# Reshaping a minibinder against prefoldin subunit 6

Our target was probable prefoldin subunit 6 from Eumetazoa. Its site combined exposed strands, a connecting loop and neighbouring helices.

Target sequence: MTEEIQMNLKTEMDKYKQVERDYHKALSQRQQLDGQLNENIAVKKELDLLKSQDDVFKLIGPVLIKQDLEEAKQNVSKRMEYISSELKRVEELIASLDKKQDMHQETLEKYQQMFQQAQIKASLNQPKA

Starting binder sequence: SDVEKALKLAFDLAKPGPDGARTVVLFESREDKDEGEKVAKELKKKYPDKNVEFKLFVIEDNQ

Predicted structure:
């Protein structure tokens, strides 16, 4: 009885720790995506200020490629849309992990109460040496 | 370095606009960032009469 409650408590604690690790990972992902989005917003603002005579280049290793200005704007906008979509997915993941954390915490509280009650019952049945 | 050669080439290719100003944008890797900024600053110092503005952006290449 007490050993089963302790095993359930340990198993639930391990699940809670895994959820906590996943939650921290998701927070780190969100922070990274927020930074990337802000960088691309700034790039888009600068591209929108350019005139037709201005040049846009991309450096891929040793190769310098001239880019069409409207294509460069579209590429940045597509990247911003992708990052925004990923941010939405990560925020939904965070909300889901937060709910799982609450559920495991409630289950842990139940097992802790059951264990405490079992310990009290066991001490009342044990003769004093 | 590849970014030094690229900026010098882009600078040489830049032609003045109607008001004498021209902007050159370069998308570069993160590892090129510090050298790119250094070279752009040096080119502006060496040729102040050529009215070229550099804007350097770090981008992960996935385009």
């Amino acid at each position: 009885m007490t050993e089963e409650i302790q095993m359930n408590l340990k198993t639930e604690m391990d699940k809670y720790k895994q959820v906590e690790r996943d939650y921290h990972k998701a927070l780190s992902q969100r922070q990274q995506l927020d930074g990337q989005l802000n960088e691309n917003i700034a790039v888009k603002k600068e591209l929108d200020l350019l005139k037709s005579q201005d040049d846009v280049f991309k450096l891929i290793g040793p190769v310098l490629i001239k880019q069409d200005l409207e294509e460069a704007k579209q590429n940045v906008s597509k990247r911003m849309e992708y990052i925004s979509s990923e941010l939405k997915r990560v925020e939904e993941l965070i909300a889901s992990l937060d709910k799982k954390q609450d559920m495991h915490q409630e289950t842990l509280e139940k097992y802790q109460q059951m264990f405490q009650q079992a310990q009290i019952k066991a001490s009342l049945n044990q003769p004093k040496a | 370095s590849d970014v030094e050669k690229a900026l010098k080439l882009a600078f040489d290719l830049a032609k003045p606009g109607p008001d004498g100003a021209r902007t050159v944008v370069l998308f570069e890797s993160r590892e090129d960032k510090d050298e790119g900024e250094k070279v752009a600053k040096e080119l502006k110092k060496k040729y102040p009469d050529k009215n070229v503005e550099f804007k350097l952006f770090v981008i992960e290449d996935n385009q």

Every structure and every change in binding was computed, and none was checked by measurement.

The 63-residue binder began with its first strand hydrogen-bonded along target D55, F57 and L59. Its first helix covered the target's strands, and its second strand met target V43 and E46. Each mutant was built on the best design so far. Throughout, mutated residues are the binder's, and the partners they touch are the target's.

## R to I at position 22, F to I at 27, D to Y at 32, F to I at 57

Binder R22 had touched target Q53 and D55, F27 lay against V43, L47, V56 and K58, D32 grazed L59, and F57 covered V43 and E46. Predicted binding strength for this mutant seemed far lower than for the starting design. I27 lost the packing and backbone hydrogen bonds of F27, a plausible cause, though four mutations came together.

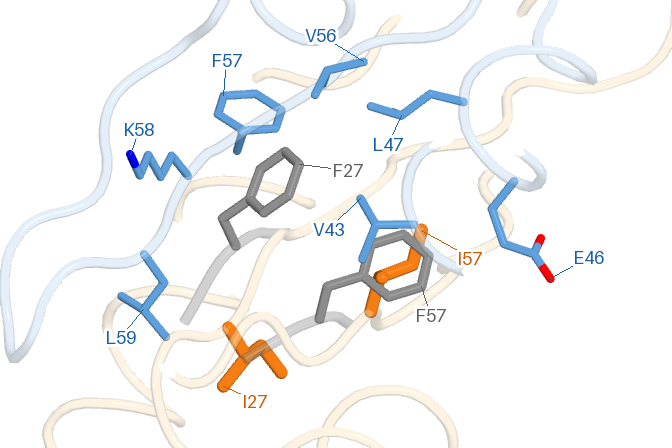
F to I at positions 27 and 57 near target V43, E46 and L59, with old side chains gray, new ones orange and target residues blue. These views use one predicted model apiece and draw its polar contacts as dashes; the text goes by what most predictions agree on, which may be fewer bonds.

## D to E at position 61

Out in a loop, binder D61 had just brushed target K58. With glutamate there, computed affinity hardly moved. E61 found no lasting partner, so the extra length apparently added little.

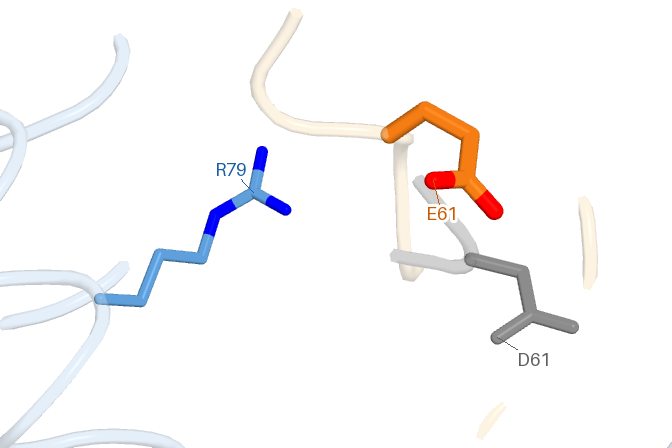
D to E at position 61 near target R79, with the old binder overlaid on the new pose.

## V to I at position 3

In the first helix, V3 had rested on target L59. The thing to know about isoleucine here is that it left the predicted interaction much the same. I3 met the same leucine, seemingly an even hydrophobic exchange.

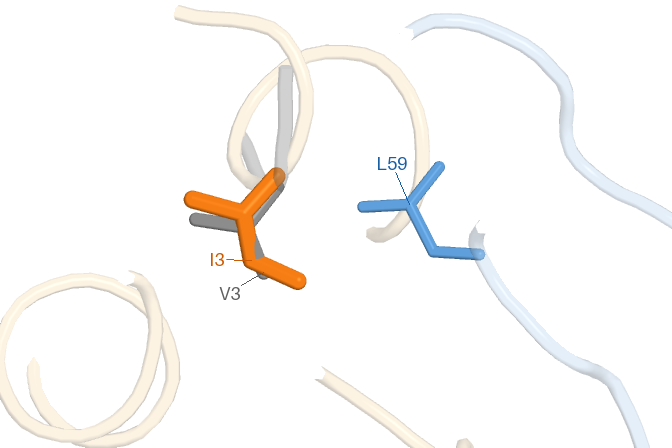
V to I at position 3 beside target L59.

## A to R at position 10, R to I at 22, L to M at 26, F to I at 57

Binder A10 and L26 had touched target F57, R22 had paired with D55, and the binder's own F57 covered V43 and E46. Modelled binding seemed far weaker than for the best design so far. The binder could not be placed reliably, leaving no contacts to explain why.

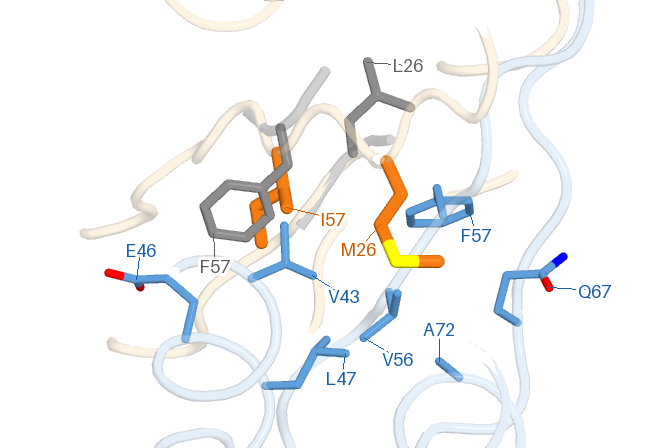
L to M at position 26 and F to I at 57, with target V43, E46, V56 and F57.

## A to R at position 10

Now take one of those mutations alone, where helical A10 had sat against target F57. Predicted affinity stayed about where it was. R10 reached target F57 and L64, and the binder shifted. Its R22 gained a salt bridge to target E46 while V3 and A6 left L59, so gains may have offset losses.

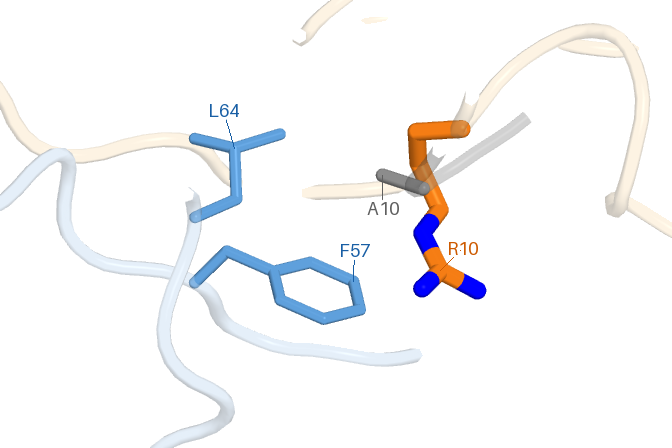
A to R at position 10 with target F57 and L64.

## V to H at position 25

On the first strand, V25 had nestled against target L50 and V56, its backbone bonded to D55 and F57. Histidine here greatly weakened the predicted interaction. No dependable pose emerged, but a bulkier, polar ring probably suited that greasy patch poorly.

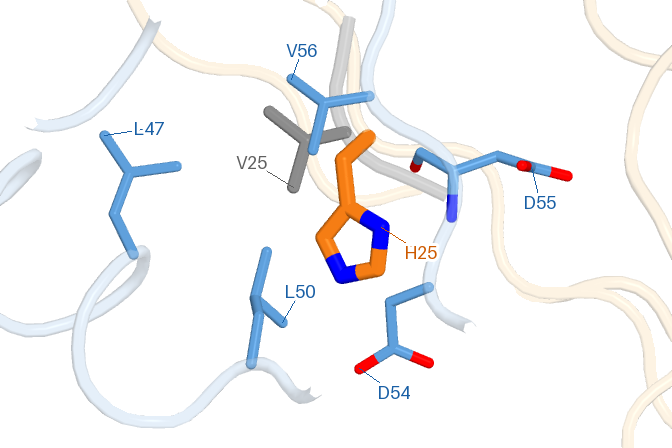
V to H at position 25 with target L47, L50 and V56.

## E to D at position 28

Binder E28, in the loop after that strand, had no stable target contact. Predicted binding strength for the aspartate mutant seemed higher, and it became the best design so far.

D28 only skimmed target L59 and G61, but the whole binder shifted. R22 gained backbone hydrogen bonds with target D54 and D55, T23 met F57, and V3 left L59. Binder V24 and L26 now held the backbone pairings formerly made by V25 and F27. The benefit probably came from this one-residue slide, though the contacts don't show why a shorter side chain favored it.

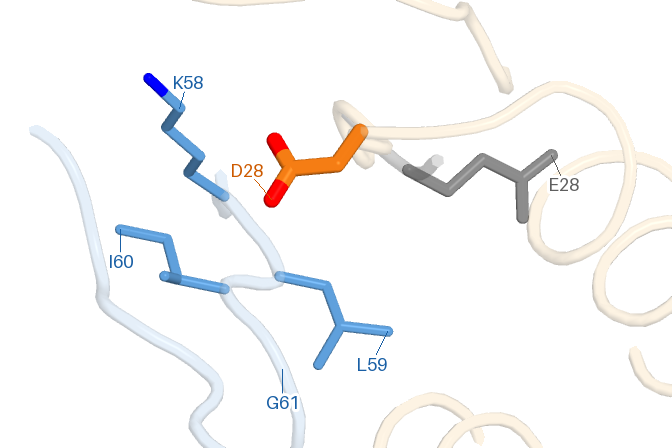
E to D at position 28 near target L59 and G61, with the old binder overlaid on the new pose.

## R to K at position 22, D to E at 28, K to W at 55, E to R at 60

In the new pose, binder R22 and K55 had met target E46, D28 skimmed L59 and G61, and E60 hydrogen-bonded to Q36 and R79. Under these mutations, computed affinity barely moved, and D28 stayed. K22 kept the salt bridge, W55 lay on E46, E28 touched I60, and R60 paired with E39. Aspartate at 28 was apparently dispensable in this company.

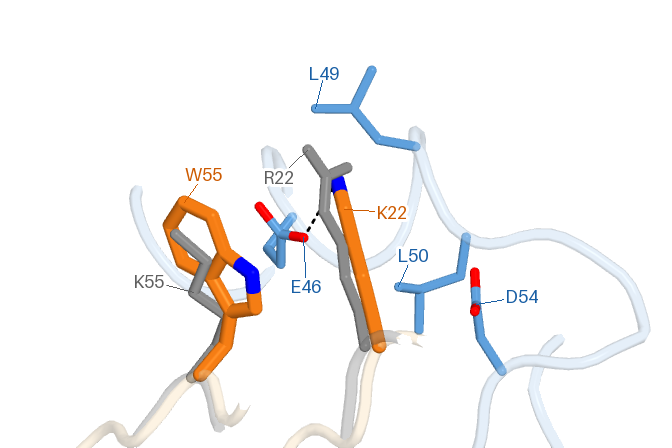
R to K at position 22 and K to W at 55, with target E46, L50 and D54.

## K to R at position 15, F to L at 57, E to S at 60, Q to Y at 63

Binder F57 had covered target A42, V43 and E46, E60 had bonded to Q36 and R79, and K15 and Q63 were peripheral. This set left the modelled interaction essentially alone. L57 kept the same helix contacts, and S60 made a backbone hydrogen bond with E39. Leucine seemed an adequate hydrophobic substitute.

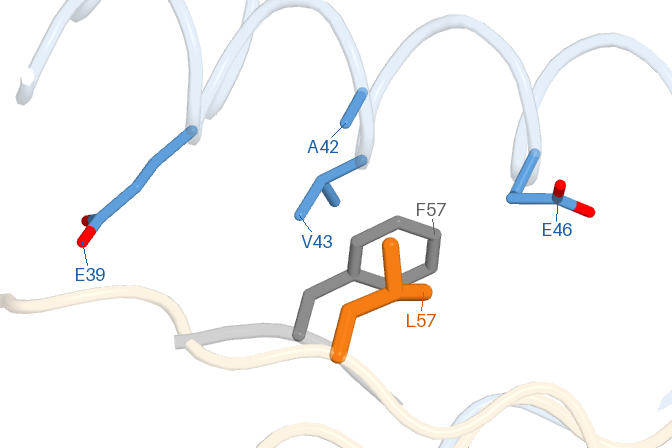
F to L at position 57 with target A42, V43 and E46.

## F to T at position 57

Here only that second-strand phenylalanine changed, from its seat on target A42, V43 and E46. Predicted binding strength seemed lower than for the best design so far. T57 retained only V43, and binder R22 lost its backbone pairing with D55. Threonine was probably too small and polar to cover the helix.

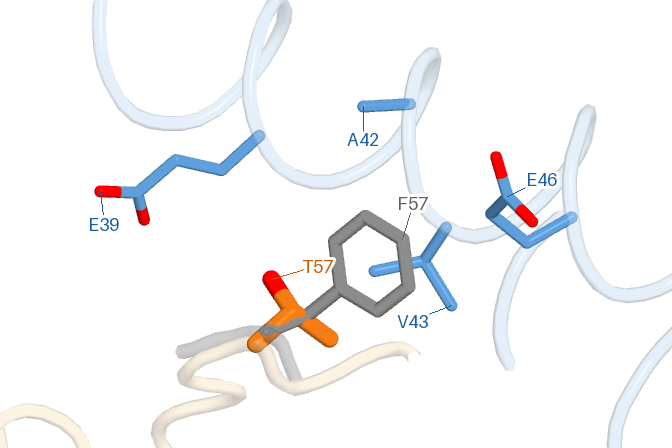
F to T at position 57 with target A42, V43 and E46.

## R to W at position 22, R to E at 30, K to Q at 55, I to A at 59

Binder R22 and K55 had engaged target E46, R30 grazed E39, and I59 leaned on V43 and R79. Computed affinity moved sharply downward, with no trustworthy pose. Removing positive charges near target glutamates may have hurt, as may shrinking I59, but the effects could not be separated.

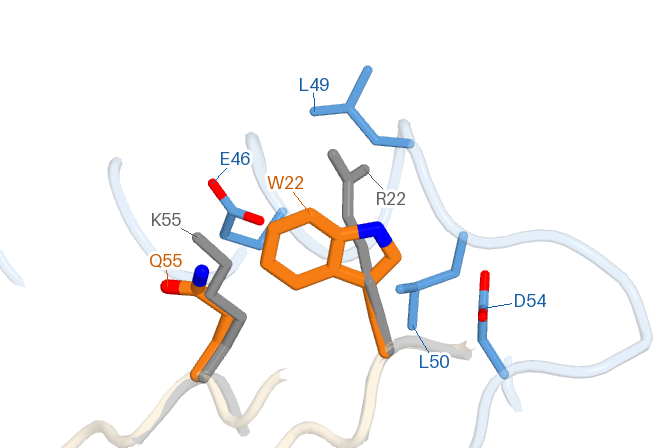
R to W at position 22 and K to Q at 55, with target E46 and L50.

## L to I at position 13, G to S at 20, L to F at 26, Q to A at 63

Binder L13 had touched target F57, L26 lay against V43 and K58, and G20 and Q63 made only glancing contact. The predicted interaction was largely unchanged. I13 kept its partner, and F26 added V56, while R22 lost its backbone pairing with D55. Position 26 apparently had room for a ring.

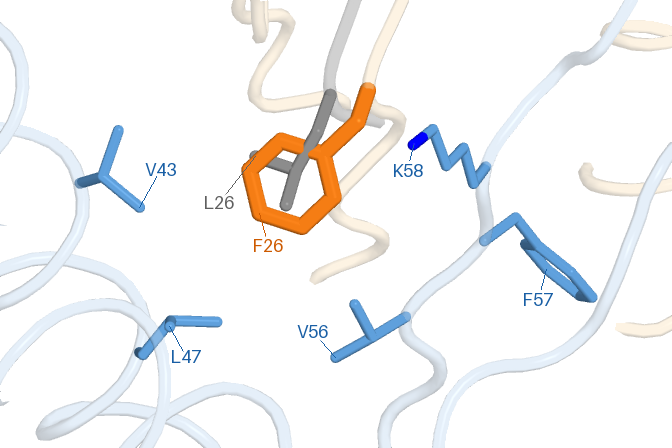
L to F at position 26 with target V43, V56 and K58.

## A to L at position 6

Helical A6 had faced target L59 and L64. Predicted binding with leucine seemed level with the best design so far. Yet L6 also reached target P62 and V63, a reminder that additional contacts need not improve a design.

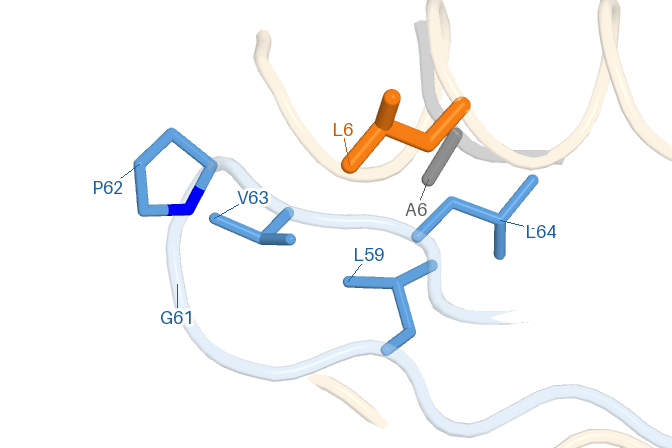
A to L at position 6 with target L59, P62, V63 and L64.

## A to S at position 21, V to N at 24, F to D at 57, D to E at 61

Binder V24 had sat among target L47, L50 and V56, F57 covered A42, V43 and E46, and A21 and D61 were marginal. Modelled affinity fell steeply. N24 lost L47 and D57 kept only V43, although E61 paired with K58. Polar groups on hydrophobic patches, including an acid near target E46, probably outweighed that salt bridge.

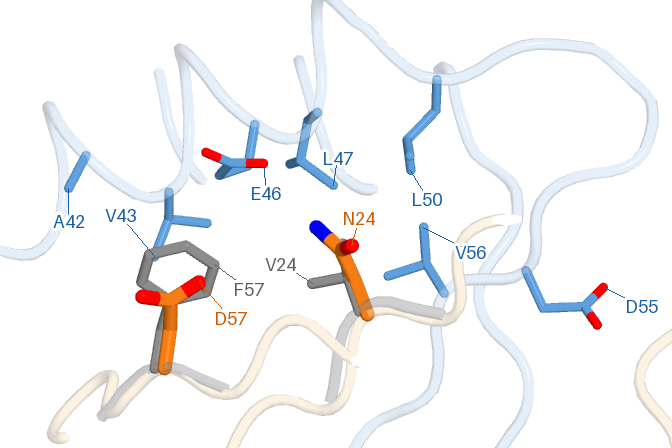
V to N at position 24 and F to D at 57, with target V43, E46, L47 and L50.

## D to R at position 2

At the start of the first helix, D2 had rested on target P62. Reversing its charge made little difference to the predicted interaction. R2 kept P62 and hydrogen-bonded to the G61 backbone, suggesting that charge mattered little here.

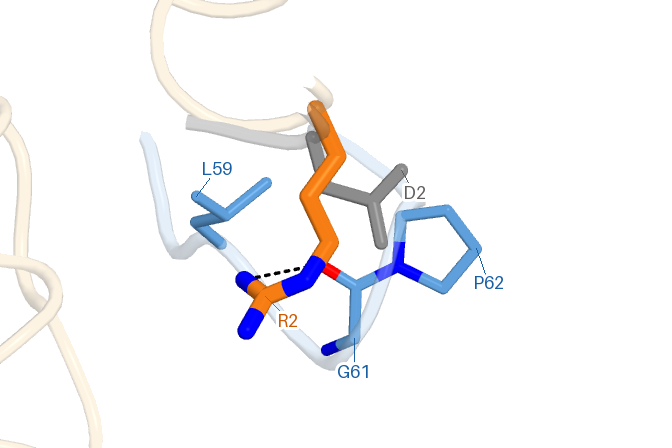
D to R at position 2 with target G61 and P62.

## R to Y at position 22, F to V at 57, E to D at 60, Q to E at 63

Binder R22 had paired with target E46, F57 covered the same helix, E60 bonded to Q36 and R79, and Q63 grazed Y82. Predicted binding strength seemed far lower than for the best design so far. Without a reliable pose, reduced coverage by V57 was only one possible cause.

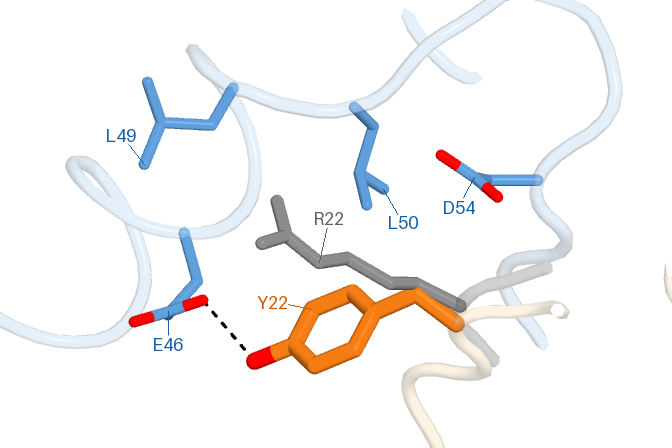
R to Y at position 22 with target E46, L50 and D54.

## D to Y at position 2, R to I at 22, E to P at 60, D to E at 61

Binder D2 had touched target P62, R22 met E46 and L50, E60 bonded to Q36 and R79, and D61 brushed R79. Under these mutations, predicted affinity moved upward, and all four were kept.

Y2 spread across target L59, G61 and P62. I22 gave up the salt bridge but lay against L50 and D54 with its backbone bonds intact. P60 had no lasting partner, while E61 formed a salt bridge with K58. Broader packing and that charge pair may have helped, but no mutation could be credited alone.

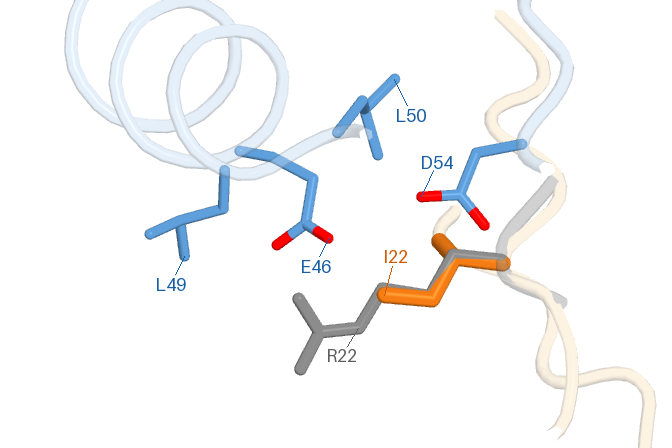
R to I at position 22 with target E46, L50 and D54.

## What this target wants

That mutant, which also carried E to D at position 28, was the best overall, with a confidently modelled interface and far better predicted binding than the start.

Final binder sequence: SYVEKALKLAFDLAKPGPDGAITVVLFDSREDKDEGEKVAKELKKKYPDKNVEFKLFVIPENQ

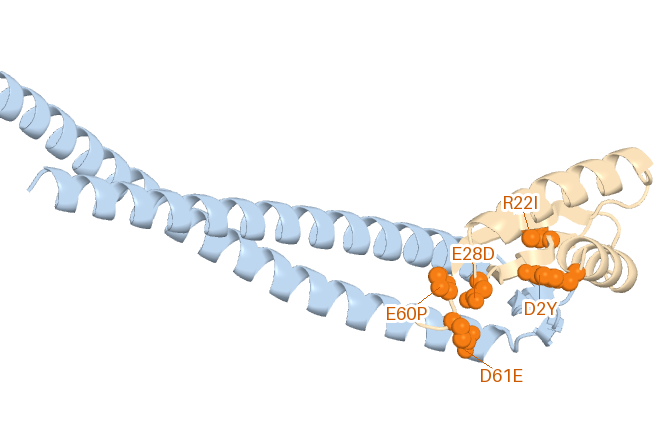
The final complex, with the target pale blue, the binder pale orange and side chains that differ from the start as orange spheres.

The predictions favored a binder strand paired with target D55, F57 and L59 through positions 22, 24 and 26. Hydrophobic side chains suited it: valine at 24 against target L50 and V56, and leucine or phenylalanine at 26 against V43. Position 22 accommodated arginine, lysine or, in the final combination, isoleucine.

On the second strand, they favored phenylalanine or leucine at 57 and isoleucine at 59, covering the target helix around V43. In the binder's first helix, nonpolar residues at 6, 9, 10 and 13 covered target F57, L59 and L64. Around this core, the best design placed tyrosine at 2 over the target loop, aspartate at 28, and glutamate at 61 beside target K58.

The predictions argued against small or polar residues at binder position 57, and against polar side chains where the pairing strand met target L50 and V56. Extra contacts at the rim seldom improved predicted binding by themselves.